# Shaping a minibinder against a lysozyme inhibitor

The target is a lysozyme inhibitor from Bergeyella porcorum, possibly a single domain of it.

Target sequence: MIMKKIIFALSIGILMLNCKDGGNKGVVAQENTITEEKFRYVAEDGSNTHITFINDNGNEKIKIFSNNKTITLPKTNTTPEGNLYAEHDIEVKTWGDSLSITQGNAIILLKKARGQ

Starting binder: SEEEVKALTRIKNALEDILNALQKKVKAMEAAGDDSEELKSLKRMIKITEKAVIETAMAIPAN

Predicted structure:
């Protein structure tokens, strides 16, 4: 998308271009790009977990909604198989349609629900 | 609140201890060639306990 390339290129020189124009009241607003993709995942016990993959201006995060609680974990690594998200002692791995949540010796395996 | 965090942490630690004991027992039973309904029941308890650990951990504030 042309707008994304313009934002990237302007991050370095935006102020210089505005100064050259002199009296230009329209500052080139840097677009904030936040994308969210929501999916329903199903645990082995049949329970639903709502997962949101967030890209906040390049800062990738996973949001997990369960039991009226939301936890958000930053992406910490990309592997050949998928992505890693972690904060403190909670770790989430994603690969294909699979997702696991790990806390110490505890692990929950989830699968993306059909039709998503 | 600080008291709520302390209580949740104690619950999480207790659940982790139970999980560790269950995992050790199942591992020993599998090594002995056990294929009983008791083994299957313990594996189901492990899954329930794992979920409880993770849900409790998610309920503790990140600060």
């Amino acid at each position: 998308m042309i707008m994304k390339k313009i934002i990237f290129a302007l991050s370095i020189g935006i102020l210089m271009l505005n100064c050259k124009d002199g009296g230009n009241k329209g500052v080139v607003a840097q677009e904030n790009t936040i994308t969210e993709e929501k999916f329903r995942y199903v645990a082995e016990d049949g329970s639903n977990t709502h997962i949101t993959f967030i890209n906040d201006n390049g800062n990738e995060k996973i949001k997990i909604f369960s039991n009226n609680k939301t936890i958000t974990l930053p992406k910490t690594n990309t592997t050949p198989e998928g992505n890693l998200y972690a904060e403190h002692d909670i770790e989430v791995k994603t690969w294909g349609d699979s997702l696991s949540i790990t806390q110490g010796n505890a692990i929950i395996l989830l699968k993306k629900a059909r039709g998503q | 609140s600080e008291e709520e965090v302390k209580a949740l942490t104690r619950i999480k630690n207790a659940l982790e201890d139970i999980l560790n004991a269950l995992q050790k027992k199942v591992k020993a039973m599998e090594a002995a060639g056990d294929d009983s309904e008791e083994l299957k029941s313990l594996k189901r308890m492990i899954k329930i306990t794992e979920k409880a650990v993770i849900e409790t951990a998610m309920a503790i504030p990140a600060n």

All structures and binding outcomes here are computed predictions, not measurements.

## Polar contacts on both helices

The starting binder is the first template, meaning the best design so far, on which each variant is built. K12Y+Q23F replaces its Lys12, which forms a salt bridge with target Asp89, and Gln23, which hydrogen-bonds to the backbone of target Asn105. Predicted affinity falls sharply, and the binder has no reliable placement. Trading two polar links for bulky rings probably costs too much.

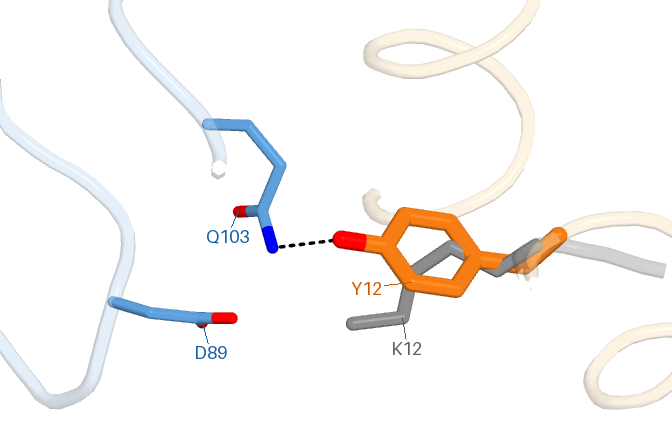
K12Y beside target Asp89 and Gln103, with the old side chain in gray, the new one in orange and target residues in blue. Each close-up shows one of several predicted models, with close polar atoms joined by dashes; a bond that most other predictions lack is treated as absent in the text.

Q23E+E50K changes binder Gln23 again, along with Glu50, which lies against target Ala106 and Ile107. The modelled interface deteriorates. The binding mode is too uncertain to show which change of charge is responsible.

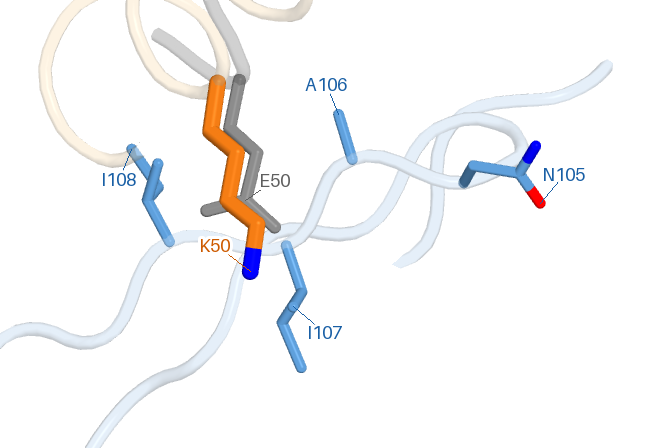
E50K beside target Asn105, Ala106, Ile107 and Ile108.

K12M+E55D alters the binder's salt-bridging Lys12 and its Glu55, which hydrogen-bonds to target Asn67. Predicted affinity holds about level, and the template stays. Met12 rests on target Gln103, while the shorter Asp55 only grazes Asn67. The salt bridge seems replaceable, perhaps because the new packing compensates.

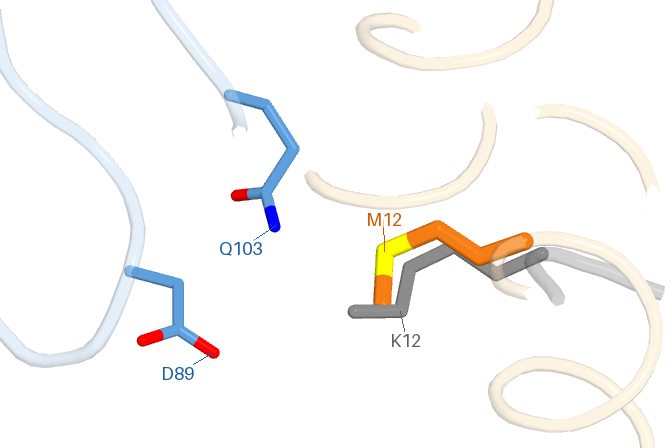
K12M near target Asp89 and Gln103.

## Around target Ala106 and Asp45

E50S+I54L changes binder Glu50 and Ile54, which both touch target Ala106 and Ile107, with Ile54 also reaching Ile101 and Ile108. Predicted affinity falls, leaving no dependable docking. Serine offers less packing surface, and leucine's different branching may fit this hydrophobic patch poorly.

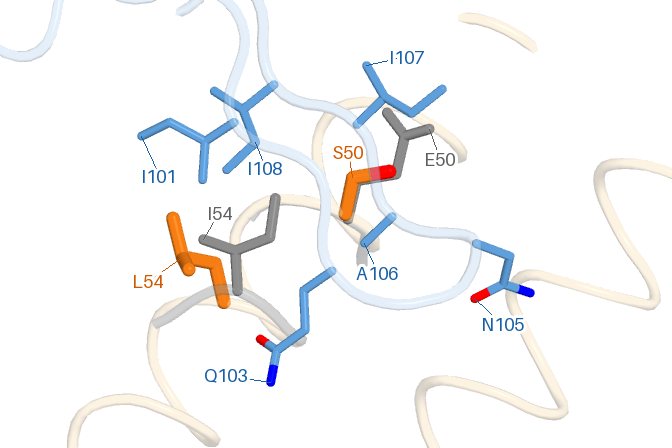
E50S+I54L against target Ile101, Ala106, Ile107 and Ile108.

In K51S+A62T, the outgoing Lys51 packs and pairs its charge with target Asp45 and hydrogen-bonds to target Ser47, whereas Ala62 just brushes target Glu87 and His88. The modelled interface deteriorates badly. No new contacts can be trusted, but a short, neutral serine is unlikely to do the lysine's work.

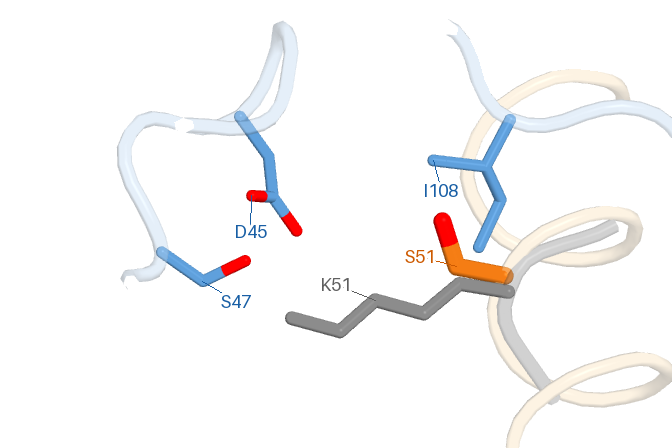
K51S near target Asp45, Ser47 and Ile108.

E50N changes only the binder glutamate beside target Ala106 and Ile107. Predicted affinity falls, and the binder's position becomes uncertain. Here the loss belongs to one substitution, suggesting that glutamate's length or charge matters.

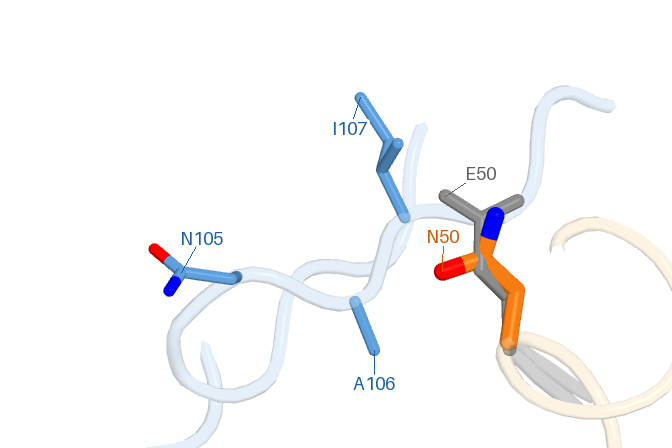
E50N beside target Asn105, Ala106 and Ile107.

L19M+K51S replaces binder Leu19, which sits on target Asn105 and Ala106, and again removes the lysine facing target Asp45. The result is a steep fall in predicted affinity, with no clear binding mode. Two large losses now share K51S, which casts suspicion on it without isolating it.

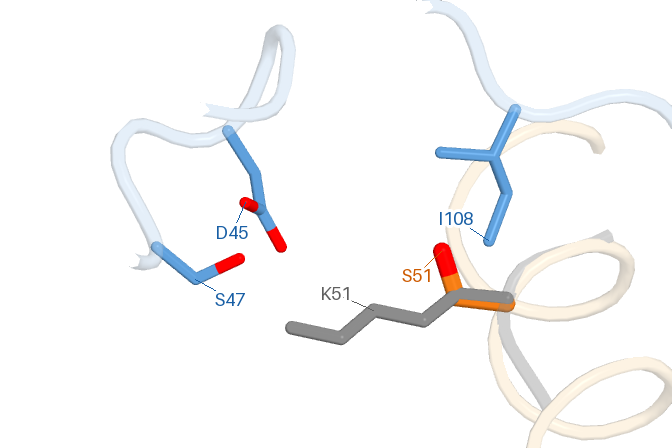
K51S overlaid on the template's pose, with target Asp45, Ser47 and Ile108.

I54L+A62S revisits binder Ile54 on the hydrophobic patch and Ala62 near target Glu87 and His88. The modelled interface deteriorates severely and its geometry is unresolved. Isoleucine's shape may be important, although neither I54L variant tests it alone.

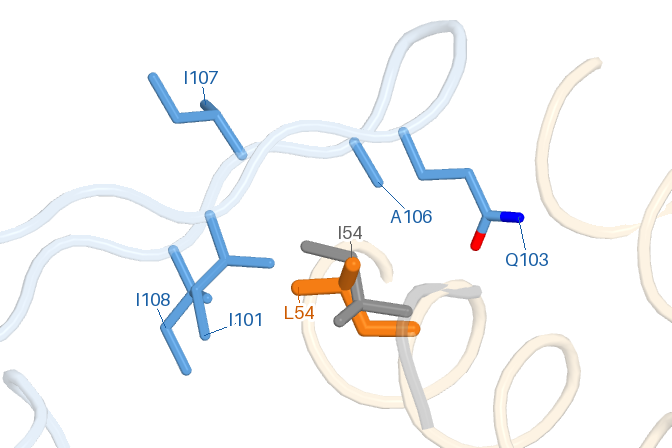
I54L among target Ile101, Gln103, Ala106, Ile107 and Ile108.

## Target Asn105, Gln103 and the nearby isoleucines

N20S shortens binder Asn20, which has only a faint contact with target Asn105. Predicted affinity is essentially unchanged, so the substitution is not kept. Ser20 finds no lasting partner, and binder Glu50 loses its packing against target Ile107. Neither contact appears decisive in this template.

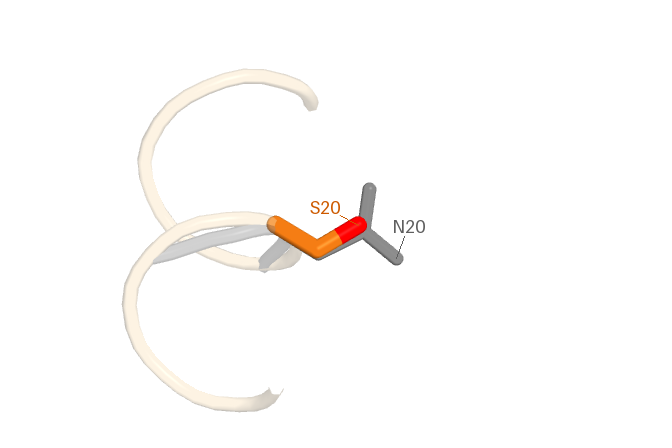
N20S, with the old binder overlaid on the new pose and no target residue near enough to draw.

Q23M+M58I replaces binder Gln23, bonded to the target's Asn105 backbone, and Met58, which lies across target Ile64 and Ile71. Predicted affinity rises, and this variant becomes the template. Met23 now packs against Asn105, and Ile58 keeps the Ile71 contact. Nonpolar packing may stand in for the hydrogen bond, or the stiffer isoleucine may cost less to hold in place.

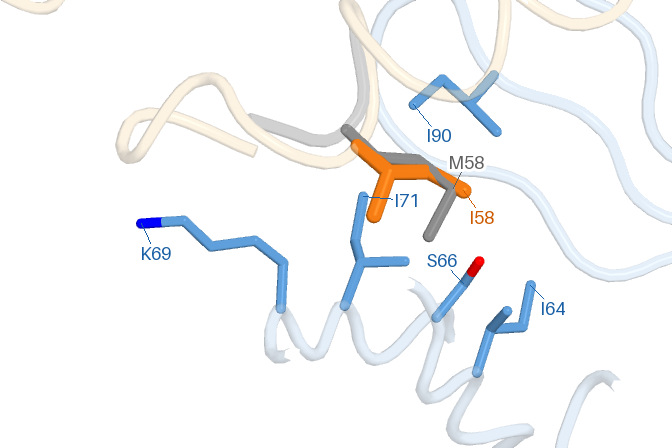
M58I near target Ile64, Ile71 and Ile90.

K12Y+A57Y puts tyrosines in place of binder Lys12, the partner of target Asp89, and Ala57, which nestles against target Ile90 and Gln103. The modelled interface deteriorates greatly, with no credible docked arrangement. A ring may not fit where a methyl group did, but K12Y has appeared in a large loss before and could contribute.

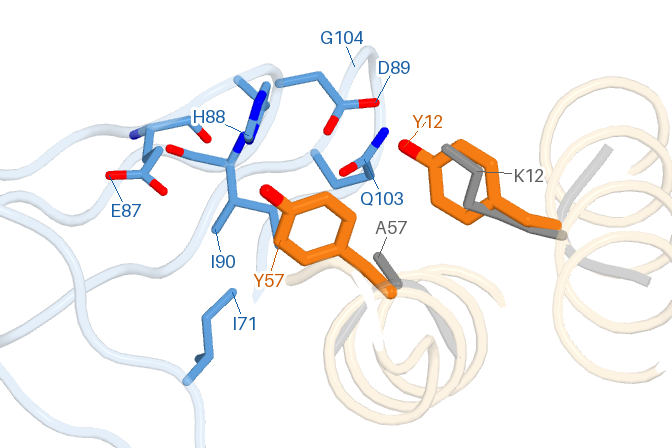
K12Y+A57Y overlaid on the template's pose, near target Asp89, Ile90 and Gln103.

E16R+S41R changes binder Glu16, which skims target Gln103, and Ser41, which has no stable contact with the target. The modelled interface improves, and both substitutions enter the template. The binder shifts, with Arg16 lying against Gln103 and Arg41 still unpartnered. The added packing may help, as may a more positive binder facing a site that includes several acidic residues.

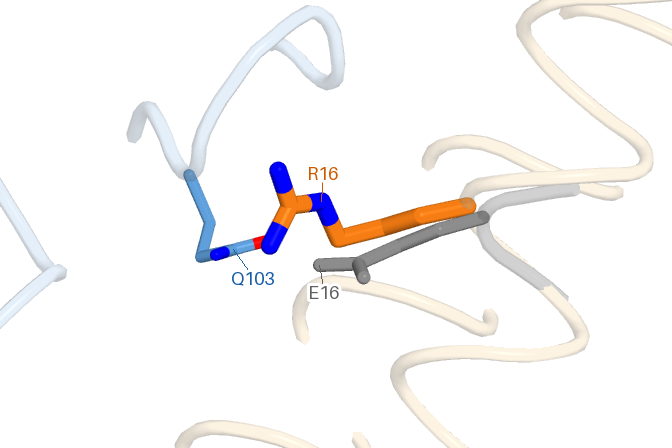
E16R beside target Gln103.

## The target's Asn67 loop and Ile107 strand

E55R+I58A replaces binder Glu55, hydrogen-bonded to target Asn67, and Ile58, seated on target Ile71. Predicted affinity falls a long way, and the binder cannot be placed with confidence. Reversing a charge and trimming a hydrophobic side chain plausibly undo both contacts.

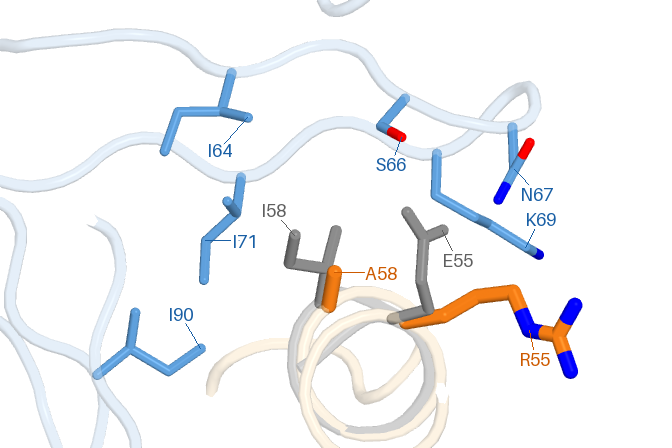
E55R+I58A overlaid on the template's pose, with target Ser66, Asn67 and Ile71.

N20T+E50W alters two binder residues that form hydrogen bonds in the current template: Asn20 to target Asn105, and Glu50 to the backbone of target Ile107, alongside its packing there. The modelled interface deteriorates sharply, with no reliable geometry. Tryptophan cannot accept that backbone bond as glutamate does, though the threonine may share the blame.

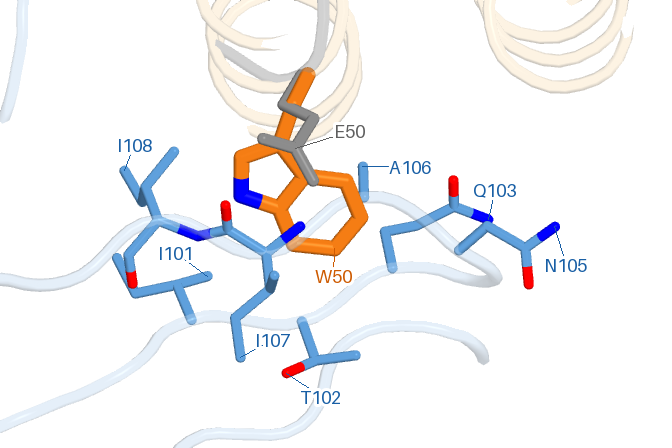
E50W overlaid on the template's pose, near target Asn105, Ala106, Ile107 and Ile108.

## The face of helix 1

R16T+M23Q replaces binder Arg16, resting on target Gln103, and returns Met23, resting on target Asn105, to glutamine. Predicted affinity hardly moves, so the template keeps Arg16 and Met23. Thr16 scarcely reaches Gln103, while Gln23 recovers its backbone hydrogen bond. Either both positions are tolerant or the two effects cancel.

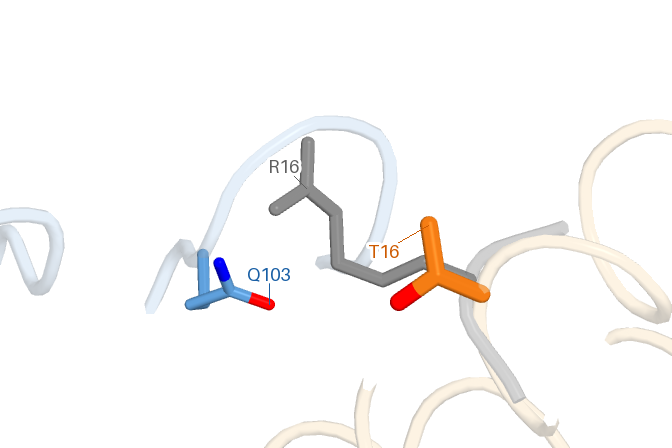
R16T beside target Gln103.

L19N puts an amide in place of the binder leucine covering target Asn105 and Ala106. Predicted affinity falls steeply. The binder shifts, Asn19 makes only glancing contact with Asn105, and Arg16 comes away from target Gln103. Leucine's nonpolar bulk and shape probably help seat helix 1.

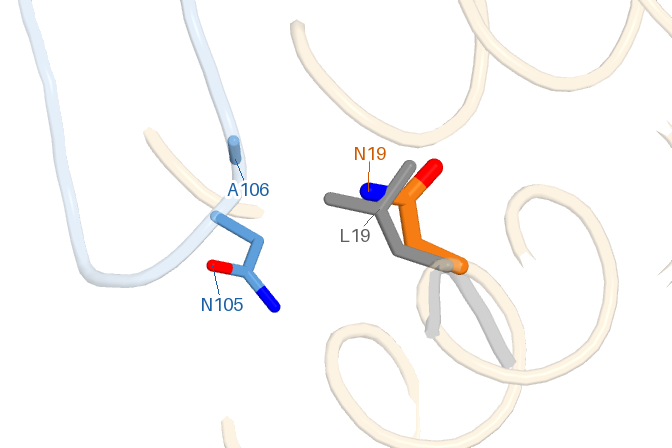
L19N near target Asn105 and Ala106, with the old binder overlaid on the new pose.

## Along helix 2

K51Q+E55Q neutralizes binder Lys51, which engages target Asp45 and Ser47, and Glu55, which bonds to target Asn67. The modelled interface deteriorates severely, leaving the binding mode undefined. Glutamine can hydrogen-bond but cannot form a salt bridge, so charge likely matters at one or both positions.

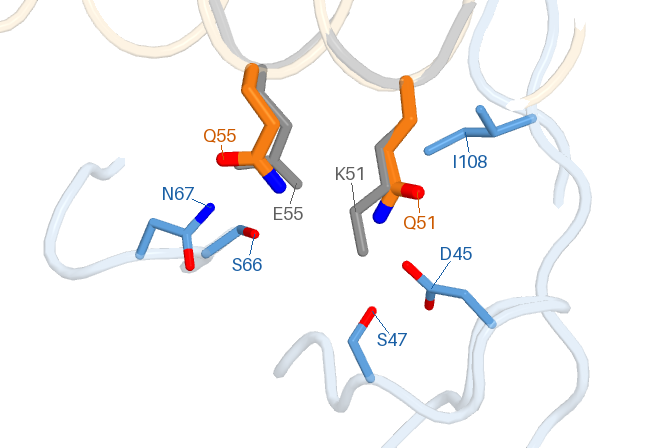
K51Q+E55Q overlaid on the template's pose, with target Asp45, Ser47, Ser66 and Asn67.

P61A replaces binder Pro61, a helix 2 residue with no persistent target contact. Predicted affinity rises sharply, making this the new template. Ala61 only brushes target Ile71 and Ile90, but binder Ala57 regains its packing against target Gln103, and Ala62 settles onto target Lys69. Proline lacks the backbone NH used in helical hydrogen bonds, so alanine may let this stretch form a more regular helix and sit closer.

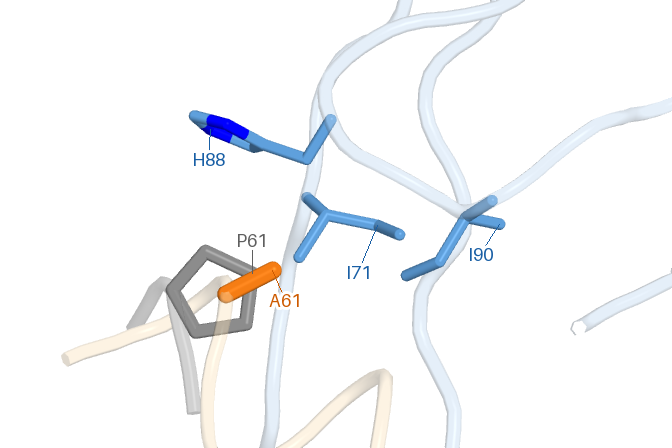
P61A near target Ile71, His88 and Ile90.

## The whole interface

The best design is E16R+Q23M+S41R+M58I+P61A. Its interface is confidently modelled, and its predicted affinity is far above that of the starting binder.

Final binder: SEEEVKALTRIKNALRDILNALMKKVKAMEAAGDDSEELKRLKRMIKITEKAVIETAIAIAAN

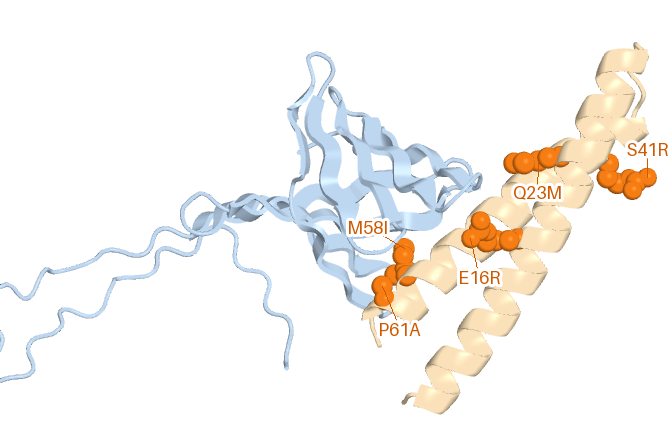
The final complex, with the target in pale blue, the binder in pale orange and side chains that differ from the start as orange spheres.

The predictions favor a binder with a nonpolar center: Leu19 and Val53 on target Ala106, Ile54 among the target's isoleucines, a small Ala57 against target Ile90, and Ile58 on target Ile71. Around it they favor long, charged side chains: Lys47 and Lys51 facing target Glu44 and Asp45, Glu50 reaching the target's Ile107 backbone, and Glu55 bonding to target Ser66 and Asn67. Binder positions 12, 16, 20 and 23 allow some variation.

Single substitutions argue most clearly for keeping leucine at binder position 19 and glutamate at 50, and for alanine over proline at 61. Paired substitutions suggest, less firmly, avoiding aromatic rings at 12, 23, 50 and 57, leucine at 54, alanine at 58, and loss of the positive charge at 51 or the negative charge at 55.